Engineer: The target is a DUF3006 domain-containing protein from Halobacteria.

Target sequence: MPSDGKYTAVVDRFEEDLAVLLLERDGETVDDILLPKPELPESGRHQDAVLYVSVVDGEVRNATYKAEETDQRAERAQSRFDRLSQRPSESETEAGTDSER

Starting nanobody, numbered sequentially along the chain: EVQLLESGGGEVQPGGSLRLSCAASGFIFKDYVESWYRQAPGKQREWVSYIFSSGSTYYAESVKGRFTISRDNAKNTLYLQMSSLRAEDTAVYYCAKTEILPPSEDTVDLTTVWGQGTLVTVKP

A model of the two together, with the target as the first chain:
Amino acid sequence: MPSDGKYTAVVDRFEEDLAVLLLERDGETVDDILLPKPELPESGRHQDAVLYVSVVDGEVRNATYKAEETDQRAERAQSRFDRLSQRPSESETEAGTDSER
Amino acid sequence: EVQLLESGGGEVQPGGSLRLSCAASGFIFKDYVESWYRQAPGKQREWVSYIFSSGSTYYAESVKGRFTISRDNAKNTLYLQMSSLRAEDTAVYYCAKTEILPPSEDTVDLTTVWGQGTLVTVKP
């Protein structure tokens, strides 16, 4: 059970209608929590969504989807993939950064 | 006013069975995610099970295969059928309803209403 507090949460996966959220503090995953999909904001109902959550007595009391953080993390992951695969990534580096907006 | 009232607790031997009931009033029962939680003495409250408006059910790993959540929408009643009970299942059991305050696309606020609890004691 995670302790009370505020966390950055990342949707790791869905097990049917139940989301598995990884809770982060200081950039490190420190715990996880289960949350029914309807209890997530609509915008955050997808894998890799980044949310700010507040936890009290092992329960999520507030969840806020962070679109910019979600996009930034996805961009960082894509850039690492492109470098490791040695692909040309010129257009994705700039033209694609805000394509999701 | 929302009210949740648990019943059905008691003493039981290991391996025994109990059925808990939760009578609900003051809301449209079928439209909410309903849940059971439990709290053992000196420990934090822990989630046990969810049932969704769709009828889908989910269980904590510690009770999976032994507990069954169900509901009767005509009677506004939530149930927890417990079998193969173990000493570690000794706790006060609470039913709960989670309300989702009118959300924006990006934010939800969640409020949980609790019953008074019913004690289950599994004797060693």
């Amino acid at each position: 059970m995670p302790s009370d507090g505020k966390y950055t949460a990342v949707v790791d996966r869905f097990e049917e209608d139940l989301a598995v959220l990884l809770l982060e503090r200081d950039g490190e995953t420190v715990d996880d929590i289960l949350l029914p999909k309807p209890e997530l904001p609509e915008s955050g109902r997808h894998q890799d969504a980044v949310l700010y959550v507040s936890v009290v007595d092992g329960e999520v009391r507030n969840a806020t989807y962070k679109a910019e953080e979600t996009d930034q993390r996805a961009e960082r992951a894509q850039s690492r993939f492109d470098r490791l695969s040695q692909r040309p990534s010129e257009s994705e580096t700039e033209a694609g950064t805000d394509s999701e907006r | 006013e929302v009210q949740l009232l648990e019943s059905g607790g008691g003493e039981v031997q290991p391996g025994g069975s109990l059925r808990l009931s939760c009578a609900a009033s003051g809301f449209i029962f079928k439209d909410y995610v309903e849940s059971w939680y439990r709290q053992a003495p000196g420990k934090q409250r822990e989630w046990v099970s969810y049932i969704f408006s769709s009828g889908s059910t989910y269980y904590a790993e510690s009770v999976k295969g032994r507990f069954t959540i169900s509901r009767d929408n005509a009677k506004n009643t939530l149930y927890l059928q417990m079998s193969s009970l173990r000493a570690e299942d000794t706790a006060v059991y609470y039913c709960a309803k989670t309300e989702i305050l009118p959300p924006s696309e990006d934010t939800v606020d969640l409020t949980t209403v609790w019953g008074q609890g019913t004690l289950v004691t599994v004797k060693p």

All structures and outcomes here are computed, not measured.

If binder Asp109 goes to Leu and Leu110 to Glu, is predicted binding stronger or weaker?

Analyst: Much weaker. In CDR3, Asp109 hydrogen-bonds to target Asn62, while Leu110 rests against target Glu39, Val60 and Arg61 and pairs backbones with Arg61. The variant has no reliable pose. Glu110 may be repelled by Glu39, but either edit could be responsible.

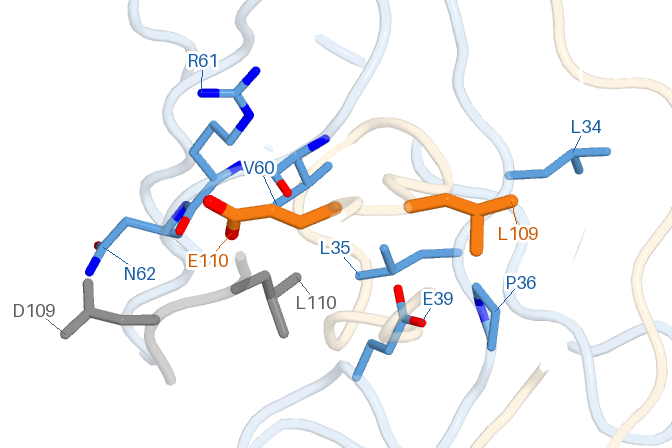
Asp109 to Leu and Leu110 to Glu are overlaid on the earlier pose near target Glu39, Arg61 and Asn62, with old side chains gray, new ones orange and target residues blue. Dashes in these pictures mark polar contacts in a single prediction; the description keeps to bonds found in a majority of the models.

Engineer: Should I expect binder Tyr58 to Arg with Leu110 to Tyr to change binding?

Analyst: Yes, it is predicted to be far worse. Tyr58, in CDR2, lies against target Glu16, Asp17 and Leu18 and hydrogen-bonds to Asp17. Arginine might seem suited to those acids, but this variant cannot be placed with confidence, so the cause is unclear.

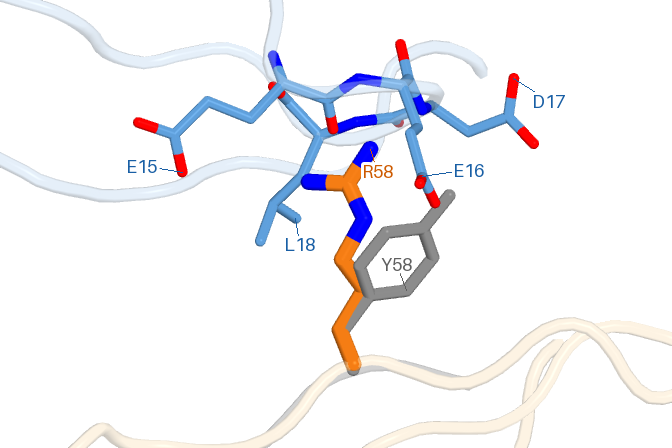
Tyr58 to Arg is overlaid on the earlier pose beside target Glu16, Asp17 and Leu18.

Engineer: Identify the impact of binder Thr107 to Ser and Asp109 to Asn.

Analyst: Predicted binding strength increases greatly, and this becomes the running best. Both CDR3 positions keep their hydrogen bonds, 107 to target Thr64 and 109 to target Asn62, so the contacts don't explain the gain. Shedding a negative charge may help against this acidic target, although binder Glu105 now sits near the like-charged target Glu42.

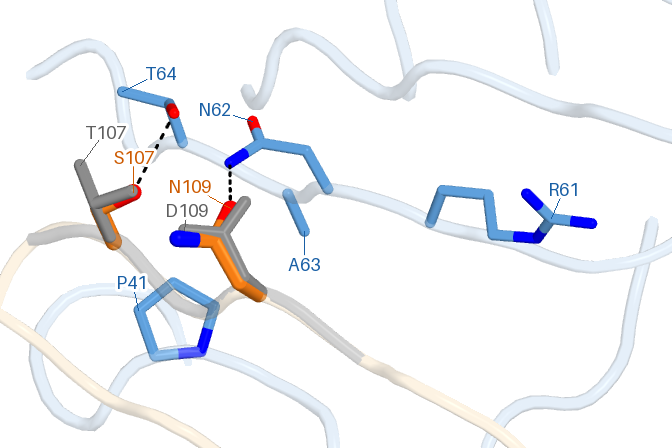
Thr107 to Ser and Asp109 to Asn appear with target Asn62 and Thr64.

Engineer: Could you check whether binder Ser107 to Lys with Thr112 to Ile makes a stronger partner than the running best?

Analyst: No, a much weaker one is predicted. Ser107 hydrogen-bonds to target Thr64, and Thr112 to target Glu59. Both hydroxyls give way to larger groups that may fit poorly, though there is no dependable pose to confirm it.

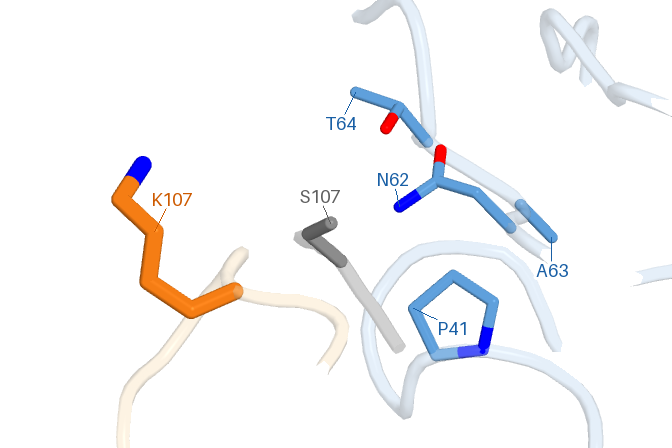
Ser107 to Lys is overlaid on the earlier pose near target Pro41 and Thr64.

Engineer: With binder Phe52 to Thr and Asn109 to Tyr, would you call the result stronger or weaker?

Analyst: Much weaker, as modelled. Phe52 in CDR2 covers target Asp17, Leu18 and Pro36, whereas threonine reaches only Asp17. Tyr109 merely grazes target Arg61 and Asn62, losing the hydrogen bond. Bonds from binder Tyr58 to Asp17 and binder Val108 to Asn62 also go, so both loops seem to suffer.

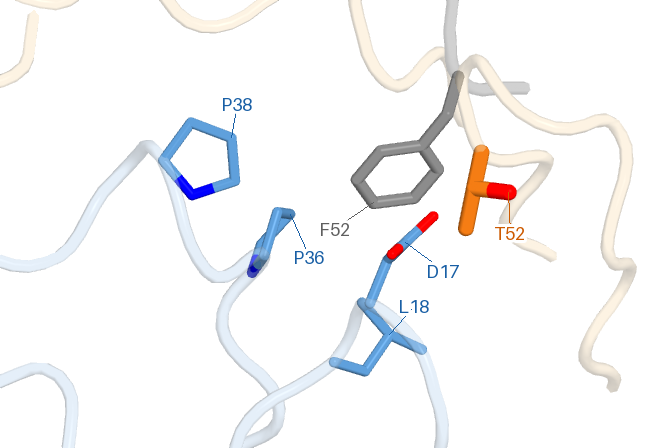
Phe52 to Thr appears with target Asp17, Leu18 and Pro36.

Engineer: Would binder Thr98 to Val and Leu110 to Lys leave binding intact?

Analyst: No, predicted binding worsens. Val98 loses most of threonine's contact with target Glu39. Lys110 forms salt bridges with target Glu39 and Glu59 but leaves target Val60, and binder Val108 stops packing against target Ala63. The charge pairs may not repay the lost nonpolar contact.

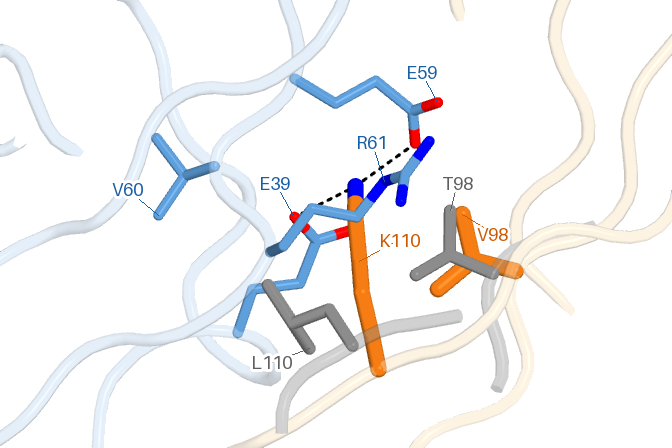
Leu110 to Lys and Thr98 to Val appear with target Glu39, Glu59 and Val60.

Engineer: What is the impact of binder Glu99 to Ile and Ser107 to Thr?

Analyst: Computed binding is essentially unaffected, and the running best stays. Neither residue at 99 holds a lasting target contact. Thr107 only brushes target Thr64 and its surroundings, where serine makes a hydrogen bond. This hints that Asn109 matters more in the earlier gain, without isolating it.

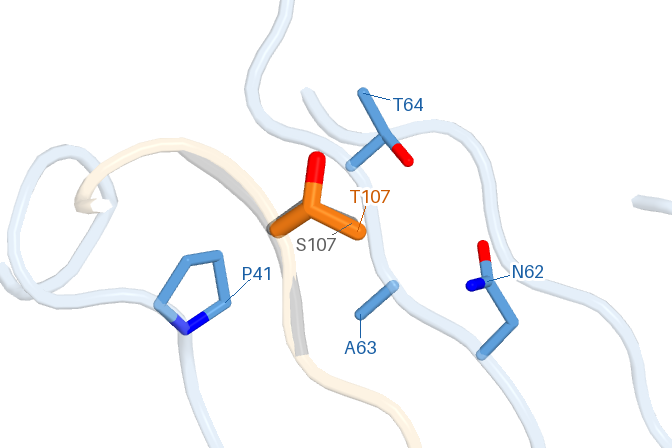
Ser107 to Thr appears with target Pro41, Asn62, Ala63 and Thr64.

Engineer: Does binder Tyr58 to Phe with Leu110 to Pro give the target a stronger partner?

Analyst: No, a far weaker one is expected, with no trustworthy pose. In the running best, Tyr58 hydrogen-bonds to target Glu16 and Asp17, which phenylalanine's ring cannot do. Proline lacks an amide hydrogen and restricts the backbone, so it may disrupt the pairing of position 110 with target Arg61.

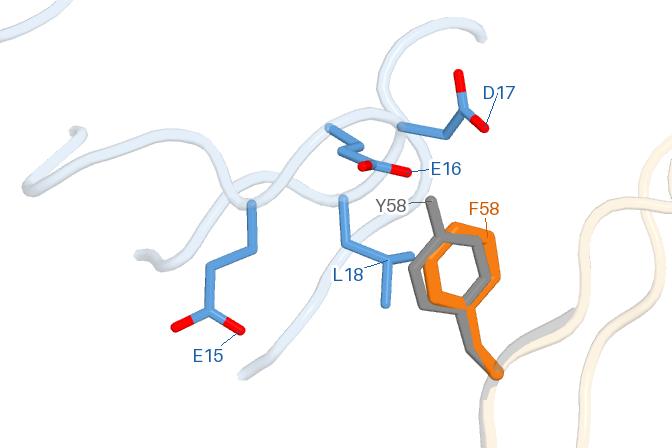
Tyr58 to Phe is overlaid on the earlier pose beside target Glu16 and Asp17.

Engineer: If binder Phe52 goes to Leu and Val108 to Tyr, is the result stronger or weaker?

Analyst: Weaker, by prediction. Leu52 keeps only target Pro36. Val108 nestles against target Leu40, Pro41 and Ala63; tyrosine retains the backbone bonds and hydrogen-bonds to target Arg45, but trades packing on Ala63 for Glu39. Binder Tyr58 and Ile100 lose contacts too, perhaps because the larger ring shifts the fit.

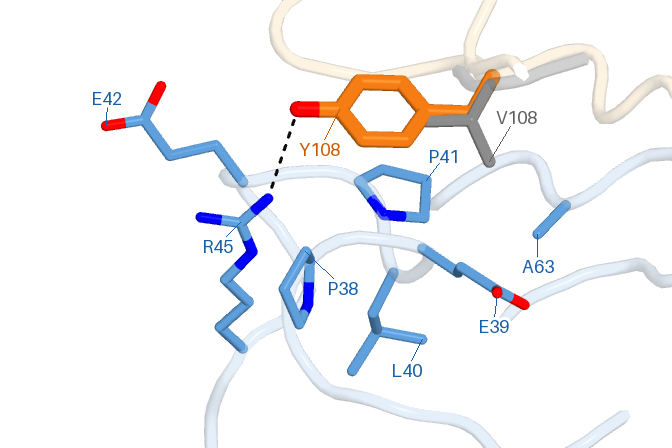
Val108 to Tyr appears with target Glu39, Leu40, Pro41, Arg45 and Ala63.

Engineer: Should I expect binder Phe52 to Leu with Tyr58 to Phe to change binding?

Analyst: No, modelled binding stays about level, and neither edit is kept. Leu52 moves to target Pro38, Phe58 touches target Asp17 without hydrogen bonds, and binder Thr112 loses its bond to target Glu59. Tyr58's hydroxyl therefore seems dispensable.

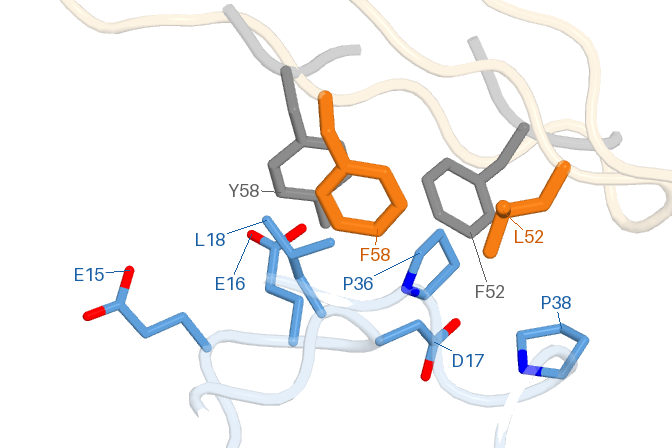
Tyr58 to Phe and Phe52 to Leu appear with target Asp17, Leu18, Pro36 and Pro38.

Engineer: Identify the impact of binder Tyr58 to Ile and Ile100 to Val.

Analyst: Predicted strength is about the same, so the running best stands. Ile58 contacts only target Leu18, while Val100 in CDR3 keeps target Glu39 but loses Pro38. Smaller nonpolar side chains appear tolerable at both positions.

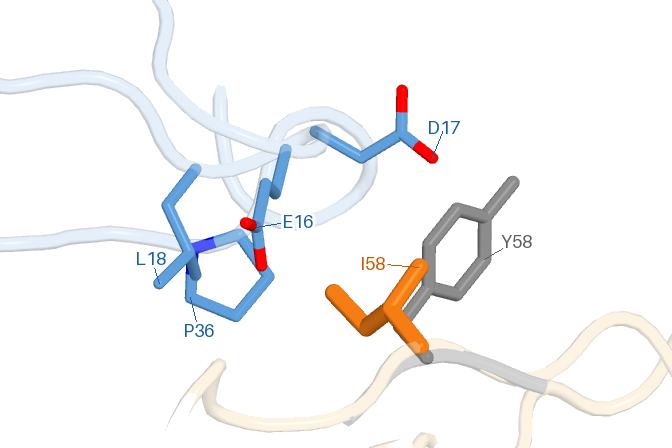
Tyr58 to Ile appears near target Asp17 and Leu18, with the old binder overlaid on the new pose.

Engineer: Could you check whether binder Phe52 to Arg with Asp106 to Trp makes a stronger partner?

Analyst: No, a much weaker one in the prediction, with no reliable placement. Asp106 hydrogen-bonds to target Ser43 and lies against target Tyr65, pairing with its backbone. Tryptophan may crowd that spot, while arginine brings charge toward the nonpolar target Leu18 and Pro36.

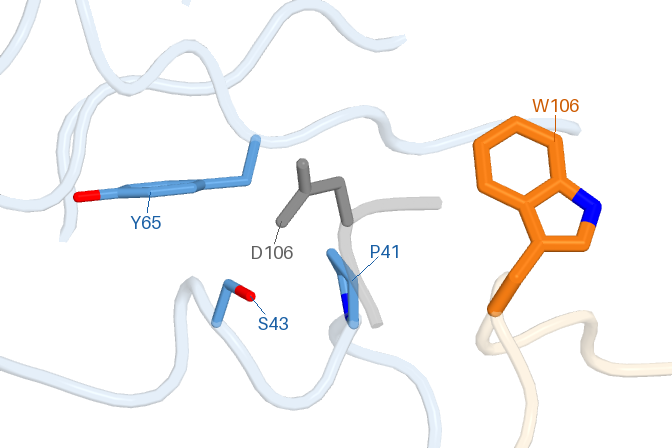
Asp106 to Trp is overlaid on the earlier pose near target Pro41, Ser43 and Tyr65.

Engineer: Would binder Phe52 to Arg with Ile100 to Tyr be stronger or weaker?

Analyst: Far weaker, as computed, and the pose is uncertain. Phe52 and Ile100 together cover target Pro36, Pro38 and Glu39, around the start of a helix. Charge at 52 or bulk at 100 could spoil that fit; this step cannot separate them.

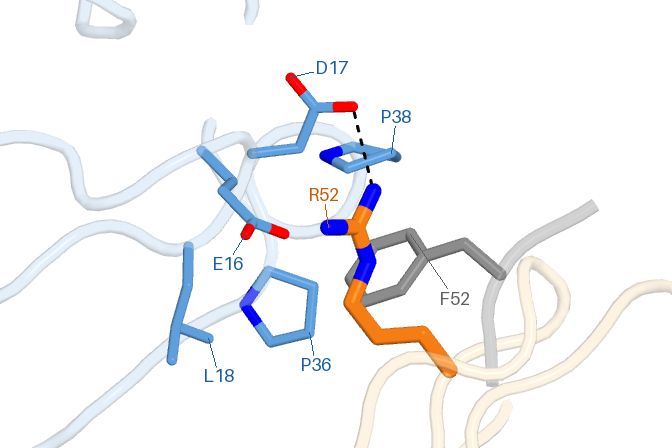
Phe52 to Arg appears with target Asp17, Leu18, Pro36 and Pro38.

Engineer: Do binder Thr98 to His and Leu110 to Arg leave binding intact, or change it?

Analyst: They change predicted binding greatly for the worse. His98 only skims target Glu39 and Glu59. Arg110 keeps leucine's contacts and adds salt bridges to both acids, but binder Ile100 loses target Pro38, and binder Val108 loses packing against target Leu40 and Ala63. Accommodating the larger residues may loosen the rest of CDR3.

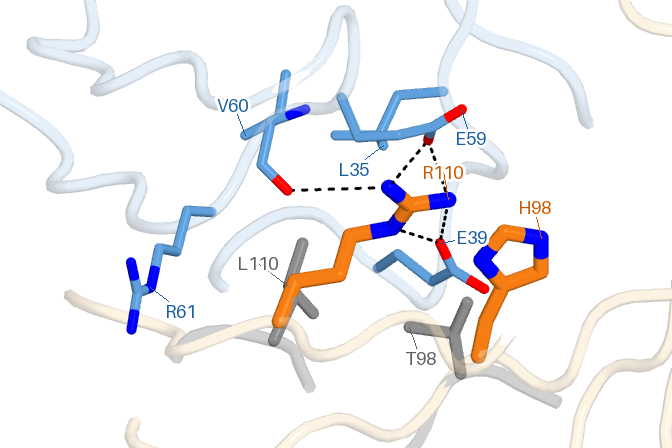
Leu110 to Arg and Thr98 to His appear with target Glu39, Glu59, Val60 and Arg61.

Engineer: What is the impact of binder Ser54 to Arg and Ser56 to Thr?

Analyst: Expected binding strength decreases. In CDR2, Ser54 grazes target Asp17, and arginine finds no steady partner. Thr56 loses serine's hydrogen bond to Asp17 and hardly reaches target Glu16. Binder Tyr58 gains a bond to the backbone of target Glu15 but loses contacts with Asp17, suggesting a looser hold on that loop.

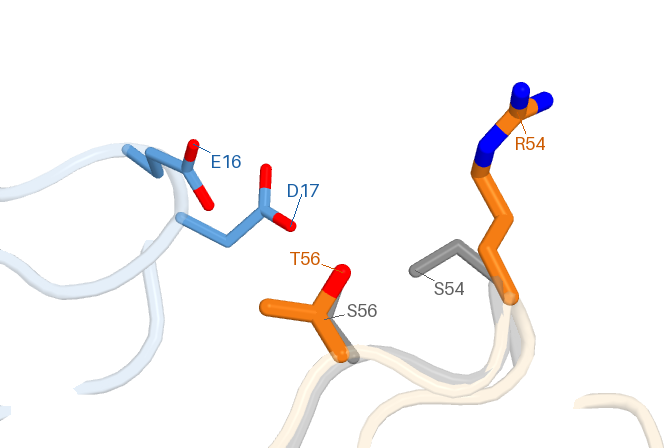
Ser56 to Thr and Ser54 to Arg appear with target Glu16 and Asp17.

Engineer: Does binder Phe52 to His with Val108 to Phe make a stronger partner than the running best?

Analyst: No, a far weaker one is predicted, without a credible pose. Histidine makes position 52 more polar, and phenylalanine may be too large for valine's place among target Leu40, Pro41 and Ala63.

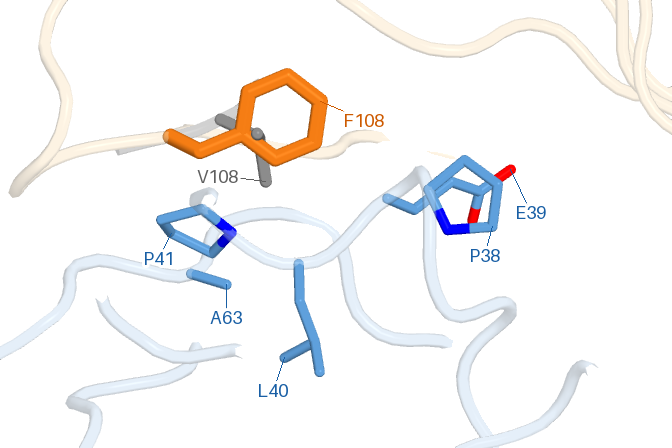
Val108 to Phe appears with target Leu40, Pro41 and Ala63.

Engineer: If binder Ser107 goes to Leu and Val108 to Trp, would you call it stronger or weaker?

Analyst: Much weaker in the model, which yields no dependable pose. Leucine cannot make serine's side-chain hydrogen bond to target Thr64. Tryptophan probably overfills valine's site, consistent with the other aromatic variants at 108, though each carries a second edit.

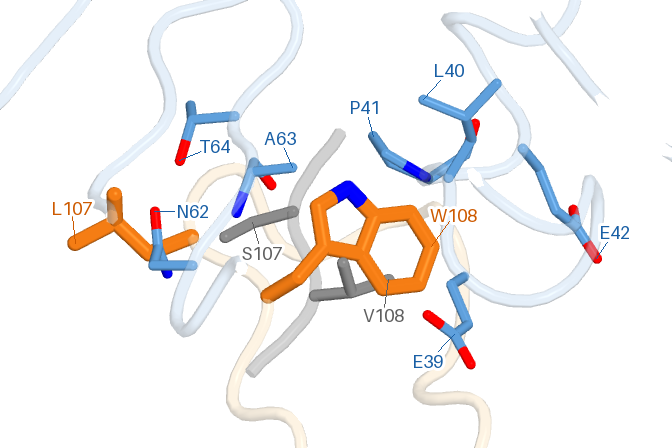
Val108 to Trp and Ser107 to Leu are overlaid on the earlier pose near target Leu40, Pro41, Ala63 and Thr64.

Engineer: Should I expect binder Phe52 to Leu with Tyr58 to Leu to change binding?

Analyst: Yes, predicted binding improves, making this the running best. Leu52 shifts to target Pro38, and Leu58 lies against target Glu16, Asp17 and Leu18 without tyrosine's hydrogen bonds. Binder Val33, Gln44 and Trp47 gain contacts with target Glu39, Met1 and Leu18 respectively, while binder Thr112 loses its bond to target Glu59. Leu52 with Phe58 only ties, so leucine at 58 makes the difference in this pairing, perhaps by fitting the loop better than a flat ring.

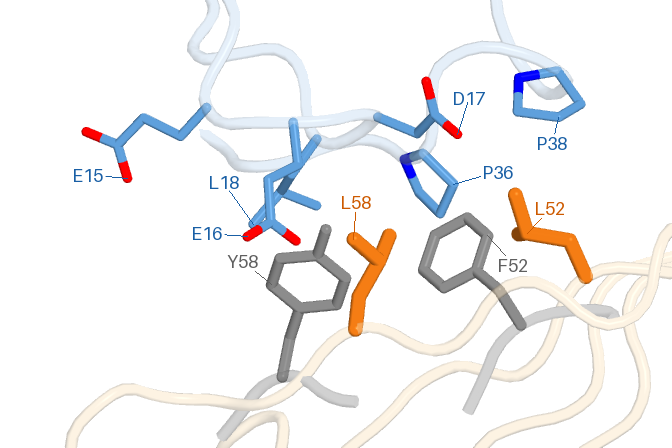
Tyr58 to Leu and Phe52 to Leu appear with target Glu16, Asp17, Leu18 and Pro38.

Engineer: Which design is best overall?

Analyst: The one carrying Phe52 to Leu, Tyr58 to Leu, Thr107 to Ser and Asp109 to Asn. It has a confidently modelled interface and is predicted to bind far better than the start.

Final sequence: EVQLLESGGGEVQPGGSLRLSCAASGFIFKDYVESWYRQAPGKQREWVSYILSSGSTLYAESVKGRFTISRDNAKNTLYLQMSSLRAEDTAVYYCAKTEILPPSEDSVNLTTVWGQGTLVTVKP

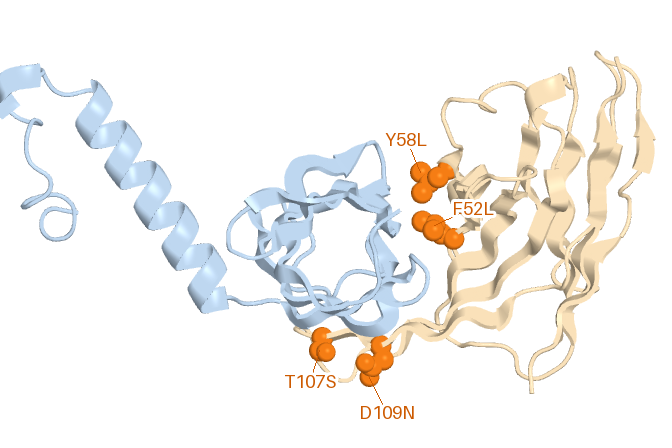
The final complex shows the target in pale blue and the binder in pale orange, with side chains changed from the start as orange spheres.

Engineer: What does this target want from a binder?

Analyst: The predictions favor a CDR3 that pairs its backbone with the target's strand, joining binder 106, 108 and 110 to target Tyr65, Ala63 and Arg61. They favor aliphatic Val108 and Leu110 for packing, with small polar residues alongside: Asp106, Ser or Thr at 107, and neutral Asn109. Binder Thr98 and Ile100 cover target Glu39, while binder Thr112 and Trp114 meet target Glu59.

In CDR2, they favor leucines at 52 and 58, with binder Trp47 and Tyr50 also covering target Leu18. Nonpolar fit seems to matter more there than tyrosine's hydrogen bonds at 58.

They disfavor aromatics at 108, replacing Leu110, large residues at 107 or 109, and polar or charged residues at 52, although all of this rests on paired edits. Despite the target's acidity, every variant adding lysine or arginine is predicted to bind worse, even when new salt bridges form.